The target was the minor capsid protein from Clostridia, possibly a single domain of it.

Target sequence: MIIKVGIHFNTKQLHAKSAVLKQQAQEFVGNELLRKCDPYVPFDTGMLRDSGISHSKPEEGYLLWKTPYAAVQWYAGVSRGLRGKKWALRAWADHGKLILKNARILAKG

Starting nanobody, numbered sequentially along the chain: QLQLVESGGGLVQAGGSMRLSCAASRNIDNNVLGWHRQAPGKQRELVAKILGHFDVYADSVKGRFTISRDNTKNTVYLQMNSLKVEDTAVYYCAAENTFTLEEYWGQGTQVTVSS

The two are predicted to dock like this:
């Protein structure tokens, strides 16, 4: 089963100097969100976390988790500390402002 | 506050290589580091930036130039390969603090690429 999360935000907030810098800053946002998801992803053997690292394509604007139980964990996962359901949305809620701030610094020539 | 000093510039033949260094007067961990350049009569333009292990490049230098940093030495580098005459410029080191957004600039180092 697959959980795919599109990385969609108001790219005008980047104030990018060029289309090339905009694309590279967007890729940064995806990579940073994936990294920030790590404490939020349900963890047993690490298979779900590792699937996000191996299957995500931040350069194409999405994060992707692929395990037998990815969808069950996304919609119905039980909370244990920070870990639980809808991990990418919760990581974005907690870290998205700082991620975008850093992306702006990278994008402005 | 934060001082940046560039070195390593000079004269090089087209097709050659050169490495620029930028020494910072203190810790640079919380900074986006970068290189900019300005050719005579042109606006200053971004060459490359680095934050942590994530690097970005201007399209004109991608694949030829590599930015890197050594936080233990408070130093940022620009490796320039396959140099072209159009790379001739004054190269400036820059830092931007990710929390305060304060910007710091070096004095520049001349790079001249001869045909």
């Amino acid at each position: 089963m697959i959980i795919k999360v599109g990385i969609h935000f108001n790219t005008k907030q980047l104030h990018a100097k060029s289309a090339v810098l905009k694309q590279q800053a967007q890729e940064f946002v995806g990579n940073e969100l994936l990294r920030k998801c790590d404490p939020y992803v349900p963890f047993d053997t690490g298979m779900l976390r590792d699937s996000g690292i191996s299957h995500s394509k931040p350069e194409e604007g999405y994060l992707l988790w692929k395990t037998p139980y990815a969808a069950v964990q996304w919609y119905a996962g039980v909370s244990r500390g920070l870990r639980g359901k809808k991990w990418a949305l919760r990581a974005w809620a907690d870290h998205g402002k700082l991620i975008l701030k850093n992306a702006r610094i990278l994008a402005k020539g | 506050q934060l001082q940046l000093v560039e070195s390593g510039g000079g004269l090089v033949q087209a097709g050659g290589s050169m490495r620029l260094s930028c020494a910072a007067s203190r810790n640079i961990d919380n900074n986006v580091l970068g290189w900019h350049r300005q050719a005579p009569g042109k606006q200053r333009e971004l060459v490359a930036k680095i934050l942590g292990h994530f690097d970005v490049y201007a399209d004109s230098v991608k694949g030829r130039f590599t930015i890197s940093r050594d936080n233990t030495k408070n130093t940022v580098y620009l490796q320039m390969n396959s140099l072209k005459v159009e790379d001739t410029a004054v190269y400036y080191c820059a830092a931007e603090n990710t929390f305060t957004l304060e910007e710091y600039w070096g004095q520049g180092t001349q790079v001249t690429v001869s045909s």

Every structure and binding outcome here was predicted, and none was measured.

The first candidate carried V32A in CDR1, after which the binder was expected to bind about as well as before. Valine had rested against target I105, which the shorter alanine only grazed. Elsewhere, binder K49 settled against target I105 but lost its hydrogen bond to the backbone of target K108. Binder V56 reached target L106, while binder L51 left target F28. These gains and losses may have cancelled out. The starting design remained the template, the best design so far and the basis for the next candidate.

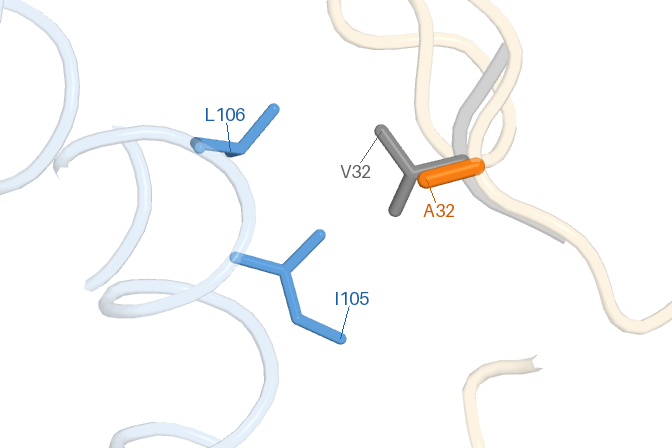
V32A is shown beside target I105 and L106, with the old side chain in gray, the new one in orange and the target's residues in blue. These views use one predicted model apiece and draw its polar contacts as dashes; the text counts only contacts that most of the models share.

Here is what K49Y and F54I, both in CDR2, did together: they lowered predicted affinity sharply. In the template, K49 hydrogen-bonded to the backbone of target I105 and K108 and lay against target L106, while F54 covered target Q24, E27 and F28. The candidate had no reliable placement on the target, so its new contacts could not be read, and neither mutation could be singled out.

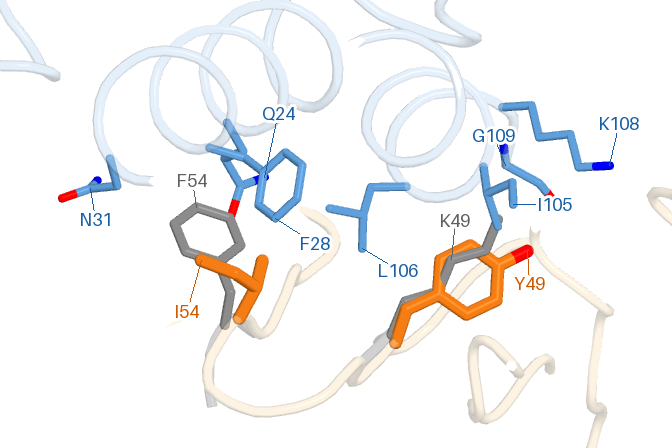
K49Y and F54I are overlaid on the template's pose, with target Q24, F28, N31, I105, L106, K108 and G109.

With K49F installed alone, the nanobody proved a far inferior binder in the prediction, again without a dependable pose. Lysine had offered a slender, flexible chain and a charged tip to the end of a target helix, where backbone carbonyls tend to be exposed. A rigid, uncharged ring probably suited that spot poorly, which could also apply to the earlier tyrosine.

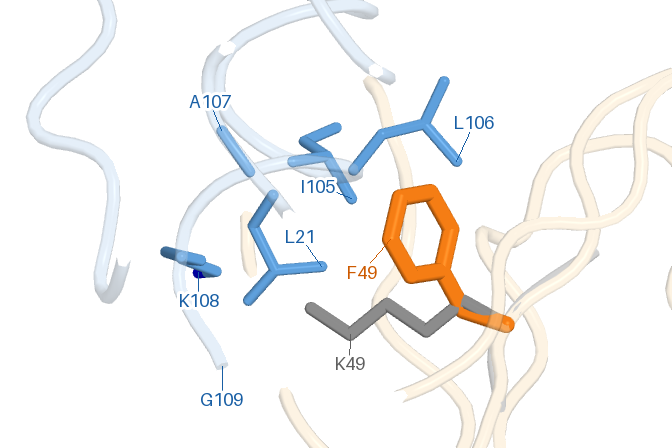
K49F is overlaid on the template's pose, with target L21, I105, L106, A107, K108 and G109.

With F54L, modelled binding came out much weaker than for the template. Leucine kept the position hydrophobic, yet no convincing complex formed. The broad, flat ring of phenylalanine had lain across target Q24, E27 and F28, so the result suggested that this helical surface called for aromatic shape as well as nonpolar character.

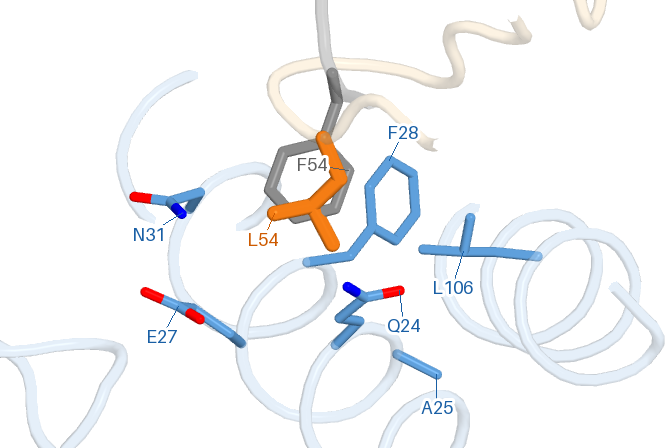
F54L is shown with target Q24, A25, E27, F28, N31 and L106.

After V56I in CDR2 and T98F in CDR3, the binder was predicted to bind far more loosely. V56 had nestled against target L21 and Q24. T98 had touched target I105 and made a backbone hydrogen bond with target K101. Both replacements added bulk at occupied sites, making crowding plausible, but the pose was too uncertain to show where any trouble lay.

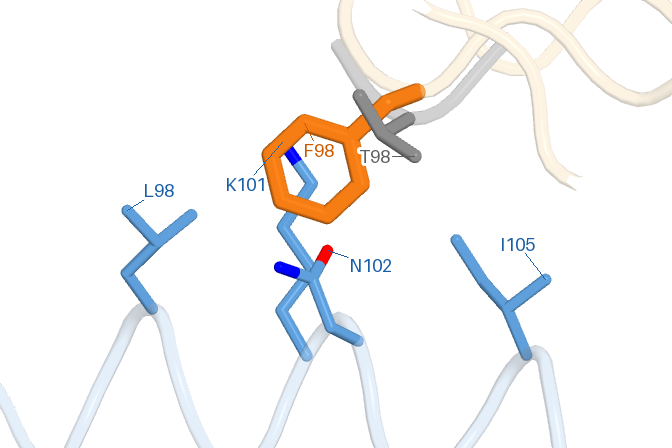
T98F is overlaid on the template's pose, with target L98, K101, N102 and I105.

The next candidate paired F54K with Y57H in CDR2, and the effect was a steep fall in computed affinity, with no settled binding mode. Lysine replaced the ring beside target F28 with a flexible, charged chain. Binder Y57 had made a backbone hydrogen bond with target Q24, which histidine could in principle keep. Given the F54L result, losing the ring may have been enough, although this pair did not isolate it.

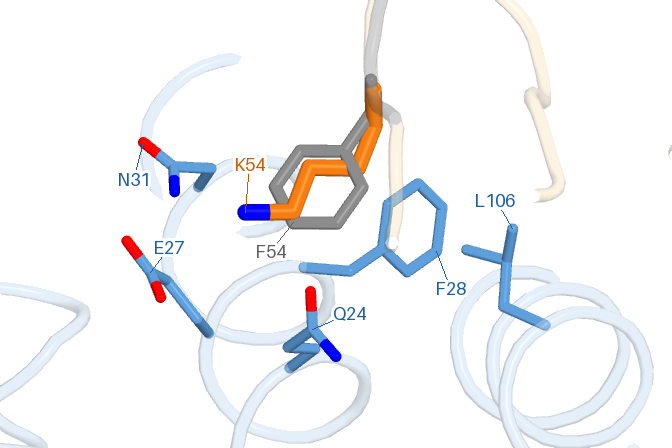
F54K is overlaid on the template's pose, with target Q24, E27, F28, N31 and L106.

With V56T and the CDR3 mutation F99Y installed, the nanobody was predicted to be a much poorer binder and could not be placed with confidence. Threonine is close to valine in shape but would bring a hydroxyl to the nonpolar contact with target L21. Tyrosine added another hydroxyl to a residue whose contact had been a backbone hydrogen bond with target K101. Burying a polar group without a partner is costly, and either mutation might have paid that price.

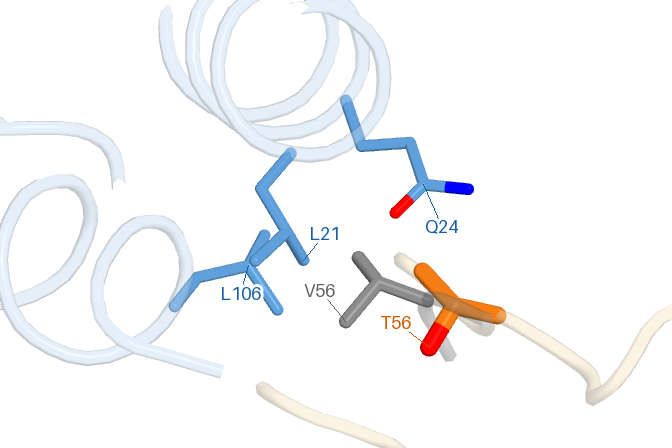
V56T is shown with target L21, Q24 and L106.

With E96Y in CDR3, expected binding came out far weaker than for the template. Glutamate had leaned on target I105 and formed a salt bridge with target K108. Tyrosine removed the charge and introduced a large ring, and no trustworthy pose remained. This candidate alone could not separate the effect of charge from that of size.

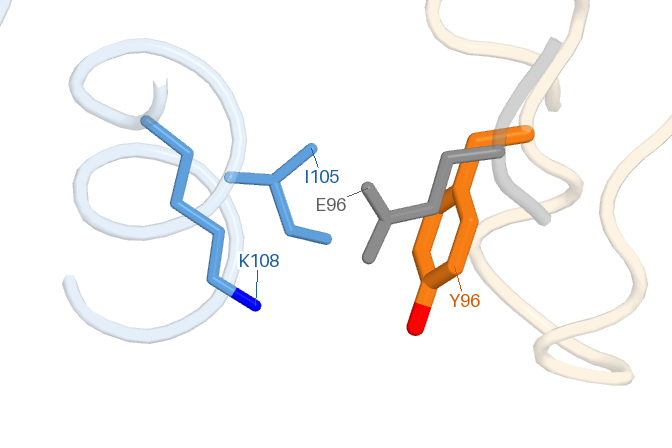
E96Y is shown with target I105 and K108.

After V56W, the binder was expected to hold the target much more loosely. Compact valine had fitted against target L21 and Q24, whereas the tryptophan candidate found no clear seat. The largest side chain probably needed more room than existed between CDR2 and that target helix.

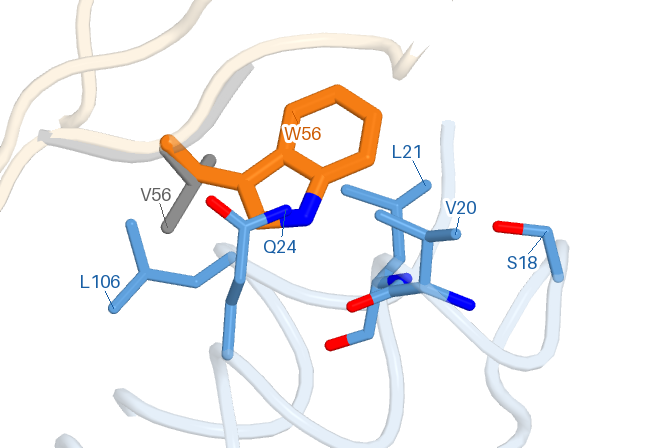
V56W is overlaid on the template's pose, with target S18, V20, L21, Q24 and L106.

As for V32L, it left predicted affinity essentially unchanged. Leucine kept valine's contact with target I105 and extended to L106 beside it. Binder H53 also gained packing and a hydrogen bond with target R35, and binder F99 pressed against target K101. In exchange, binder L46 left target L21, and binder K49 lost its hydrogen bonds to the target backbone, which suggested that those bonds were not indispensable. The trade brought no clear benefit, and the template stayed as it was.

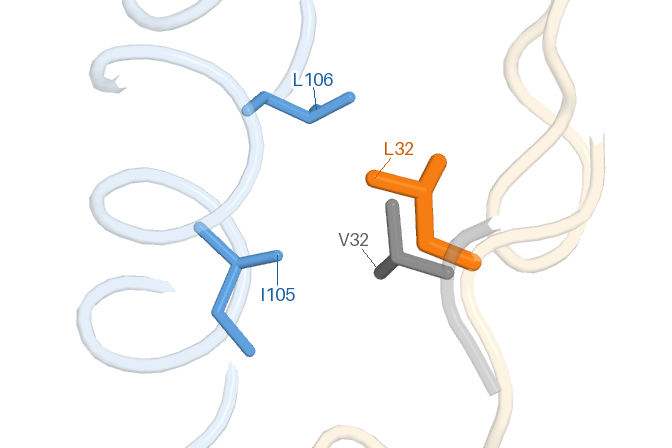
V32L is shown with target I105 and L106.

With V56Y in place, the modelled nanobody proved a far inferior binder. No well-defined interface replaced the one in which valine had met target L21 and Q24. As with tryptophan, the likely explanation was an aromatic ring too large for a closely fitted site.

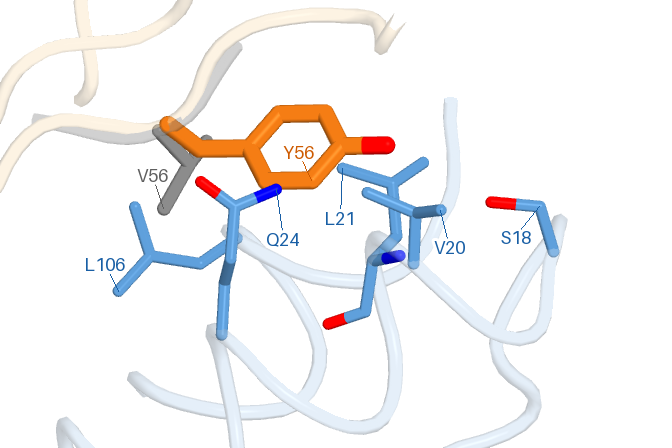
V56Y is overlaid on the template's pose, with target S18, V20, L21, Q24 and L106.

With N97M in CDR3, computed binding came out much weaker than for the template. Asparagine had made no consistent contact with the target, and the candidate's pose was unresolved, so contacts did not explain the loss. Asparagine often hydrogen-bonds within loops, and here it may have held its CDR3 neighbours in position.

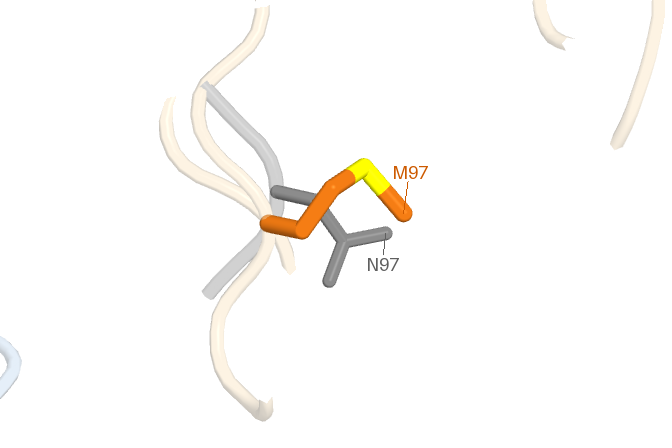
N97M is shown with no target residue near enough to draw.

After E96L, the binder was predicted to bind more tightly. Leucine gave up the salt bridge with target K108 and only brushed target I105. Binder V32 shifted from target I105 to L106, and binder H53 met target R35, while binder L46 lost target L21 and binder K49 lost its hydrogen bond to the backbone of target I105. These changes did not clearly account for the gain. They did show that the charge was dispensable in this setting, pointing to bulk or shape as the likelier problem with E96Y. The E96L candidate became the template.

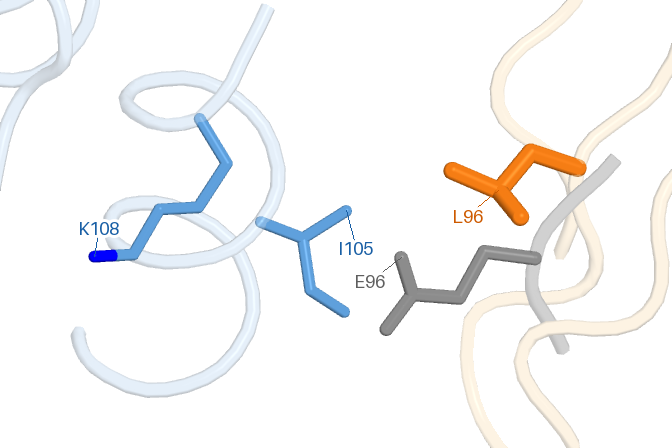
E96L is shown with target I105 and K108.

Here is what D55P in CDR2 did to that template: it raised predicted affinity. Aspartate had made no lasting target contact, and proline only skimmed target Q24. Around it, binder V32 moved back from target L106 to I105, and framework residue L46 came against target L21 and G109. Binder H53 left target R35, and binder F54 left target Q24. Proline restricts the backbone, so it may have favored a useful loop shape, though removing a negative charge could also have helped. D55P was carried forward with E96L.

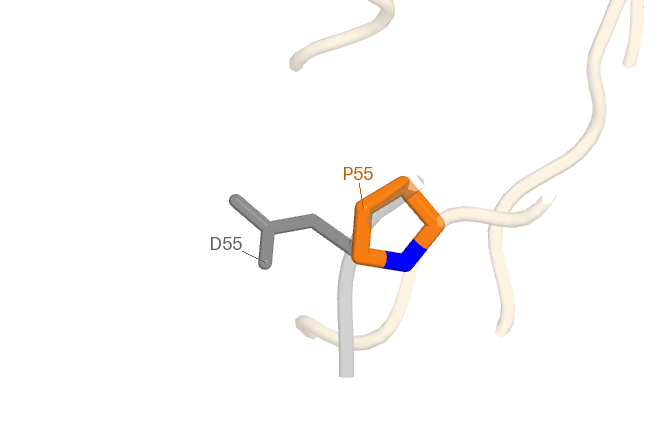
D55P is shown with no target residue near enough to draw.

With V32A and L96E installed together, the nanobody was predicted to be a superior binder. The restored glutamate lay against target I105, as leucine did in the current template, and renewed the salt bridge with target K108. Alanine largely withdrew from target I105, while binder K49 and L51 closed in on it and binder F99 gained a backbone hydrogen bond with target K101. Neither mutation could take the credit alone. Since V32A had earlier been neutral and leucine had beaten glutamate, their value apparently depended on each other or on P55. This candidate became the template.

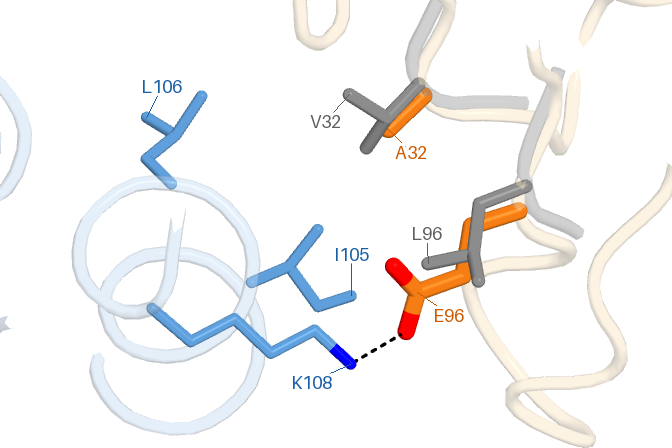
V32A and L96E are shown with target I105, L106 and K108.

With F54T and P55S, modelled binding came out far weaker than for the template, which was kept. Threonine still touched target F28 but lost phenylalanine's contact with target E27, and binder L51 slipped off target F28. Serine, like proline, only grazed target Q24. A smaller contact surface and a more flexible loop were both plausible causes, and the pair did not distinguish them.

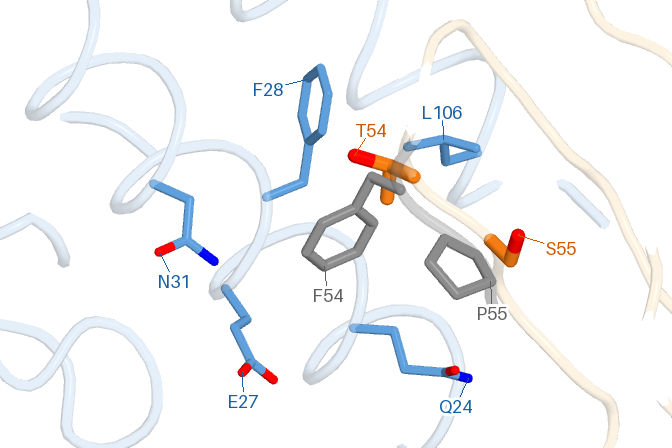
F54T and P55S are shown with target Q24, E27, F28, N31 and L106.

The best design overall differed from the start by V32A and D55P, with position 96 back at glutamate. It ranked far above the start in predicted binding, and its interface was modelled with confidence.

Final sequence: QLQLVESGGGLVQAGGSMRLSCAASRNIDNNALGWHRQAPGKQRELVAKILGHFPVYADSVKGRFTISRDNTKNTVYLQMNSLKVEDTAVYYCAAENTFTLEEYWGQGTQVTVSS

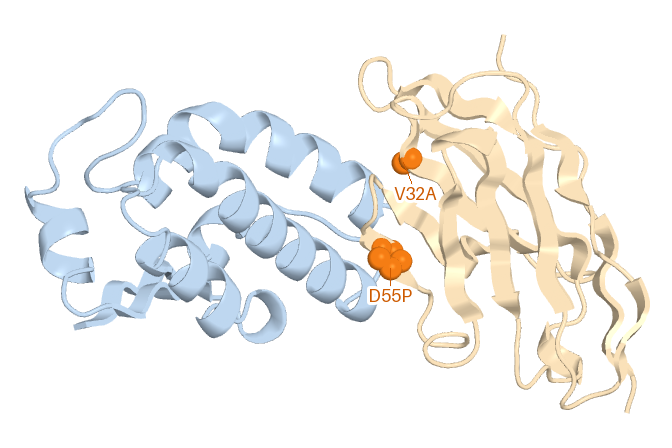
The whole final complex is shown with the target in pale blue, the binder in pale orange and the side chains changed by V32A and D55P as orange spheres.

Taken together, the predictions favored a binder that covered the nonpolar side chains of two helical stretches of the target, chiefly L21, F28, I105 and L106. CDR2 carried much of this interface. It did best with aromatic F54 against target E27 and F28, compact and nonpolar V56 against target L21, Q24 and L106, and flexible K49 along target I105 and L106. Binder L51, which was never varied, bridged both stretches. Framework L46 and D59 added contacts near target L21 and V20, and binder Y57 made a backbone hydrogen bond with target Q24.

In CDR3, binder E96, T98 and L101 gathered around target I105, while T98 and F99 made backbone hydrogen bonds with target K101. Position 96 accepted glutamate or leucine depending on context. The top-ranked combination joined that glutamate, paired with target K108, to a small alanine at binder position 32 and proline at 55. The predictions disfavored aromatic rings at binder positions 49, 56 and 96, every candidate that removed the ring at 54, and methionine in place of N97, even though that asparagine had no steady contact with the target.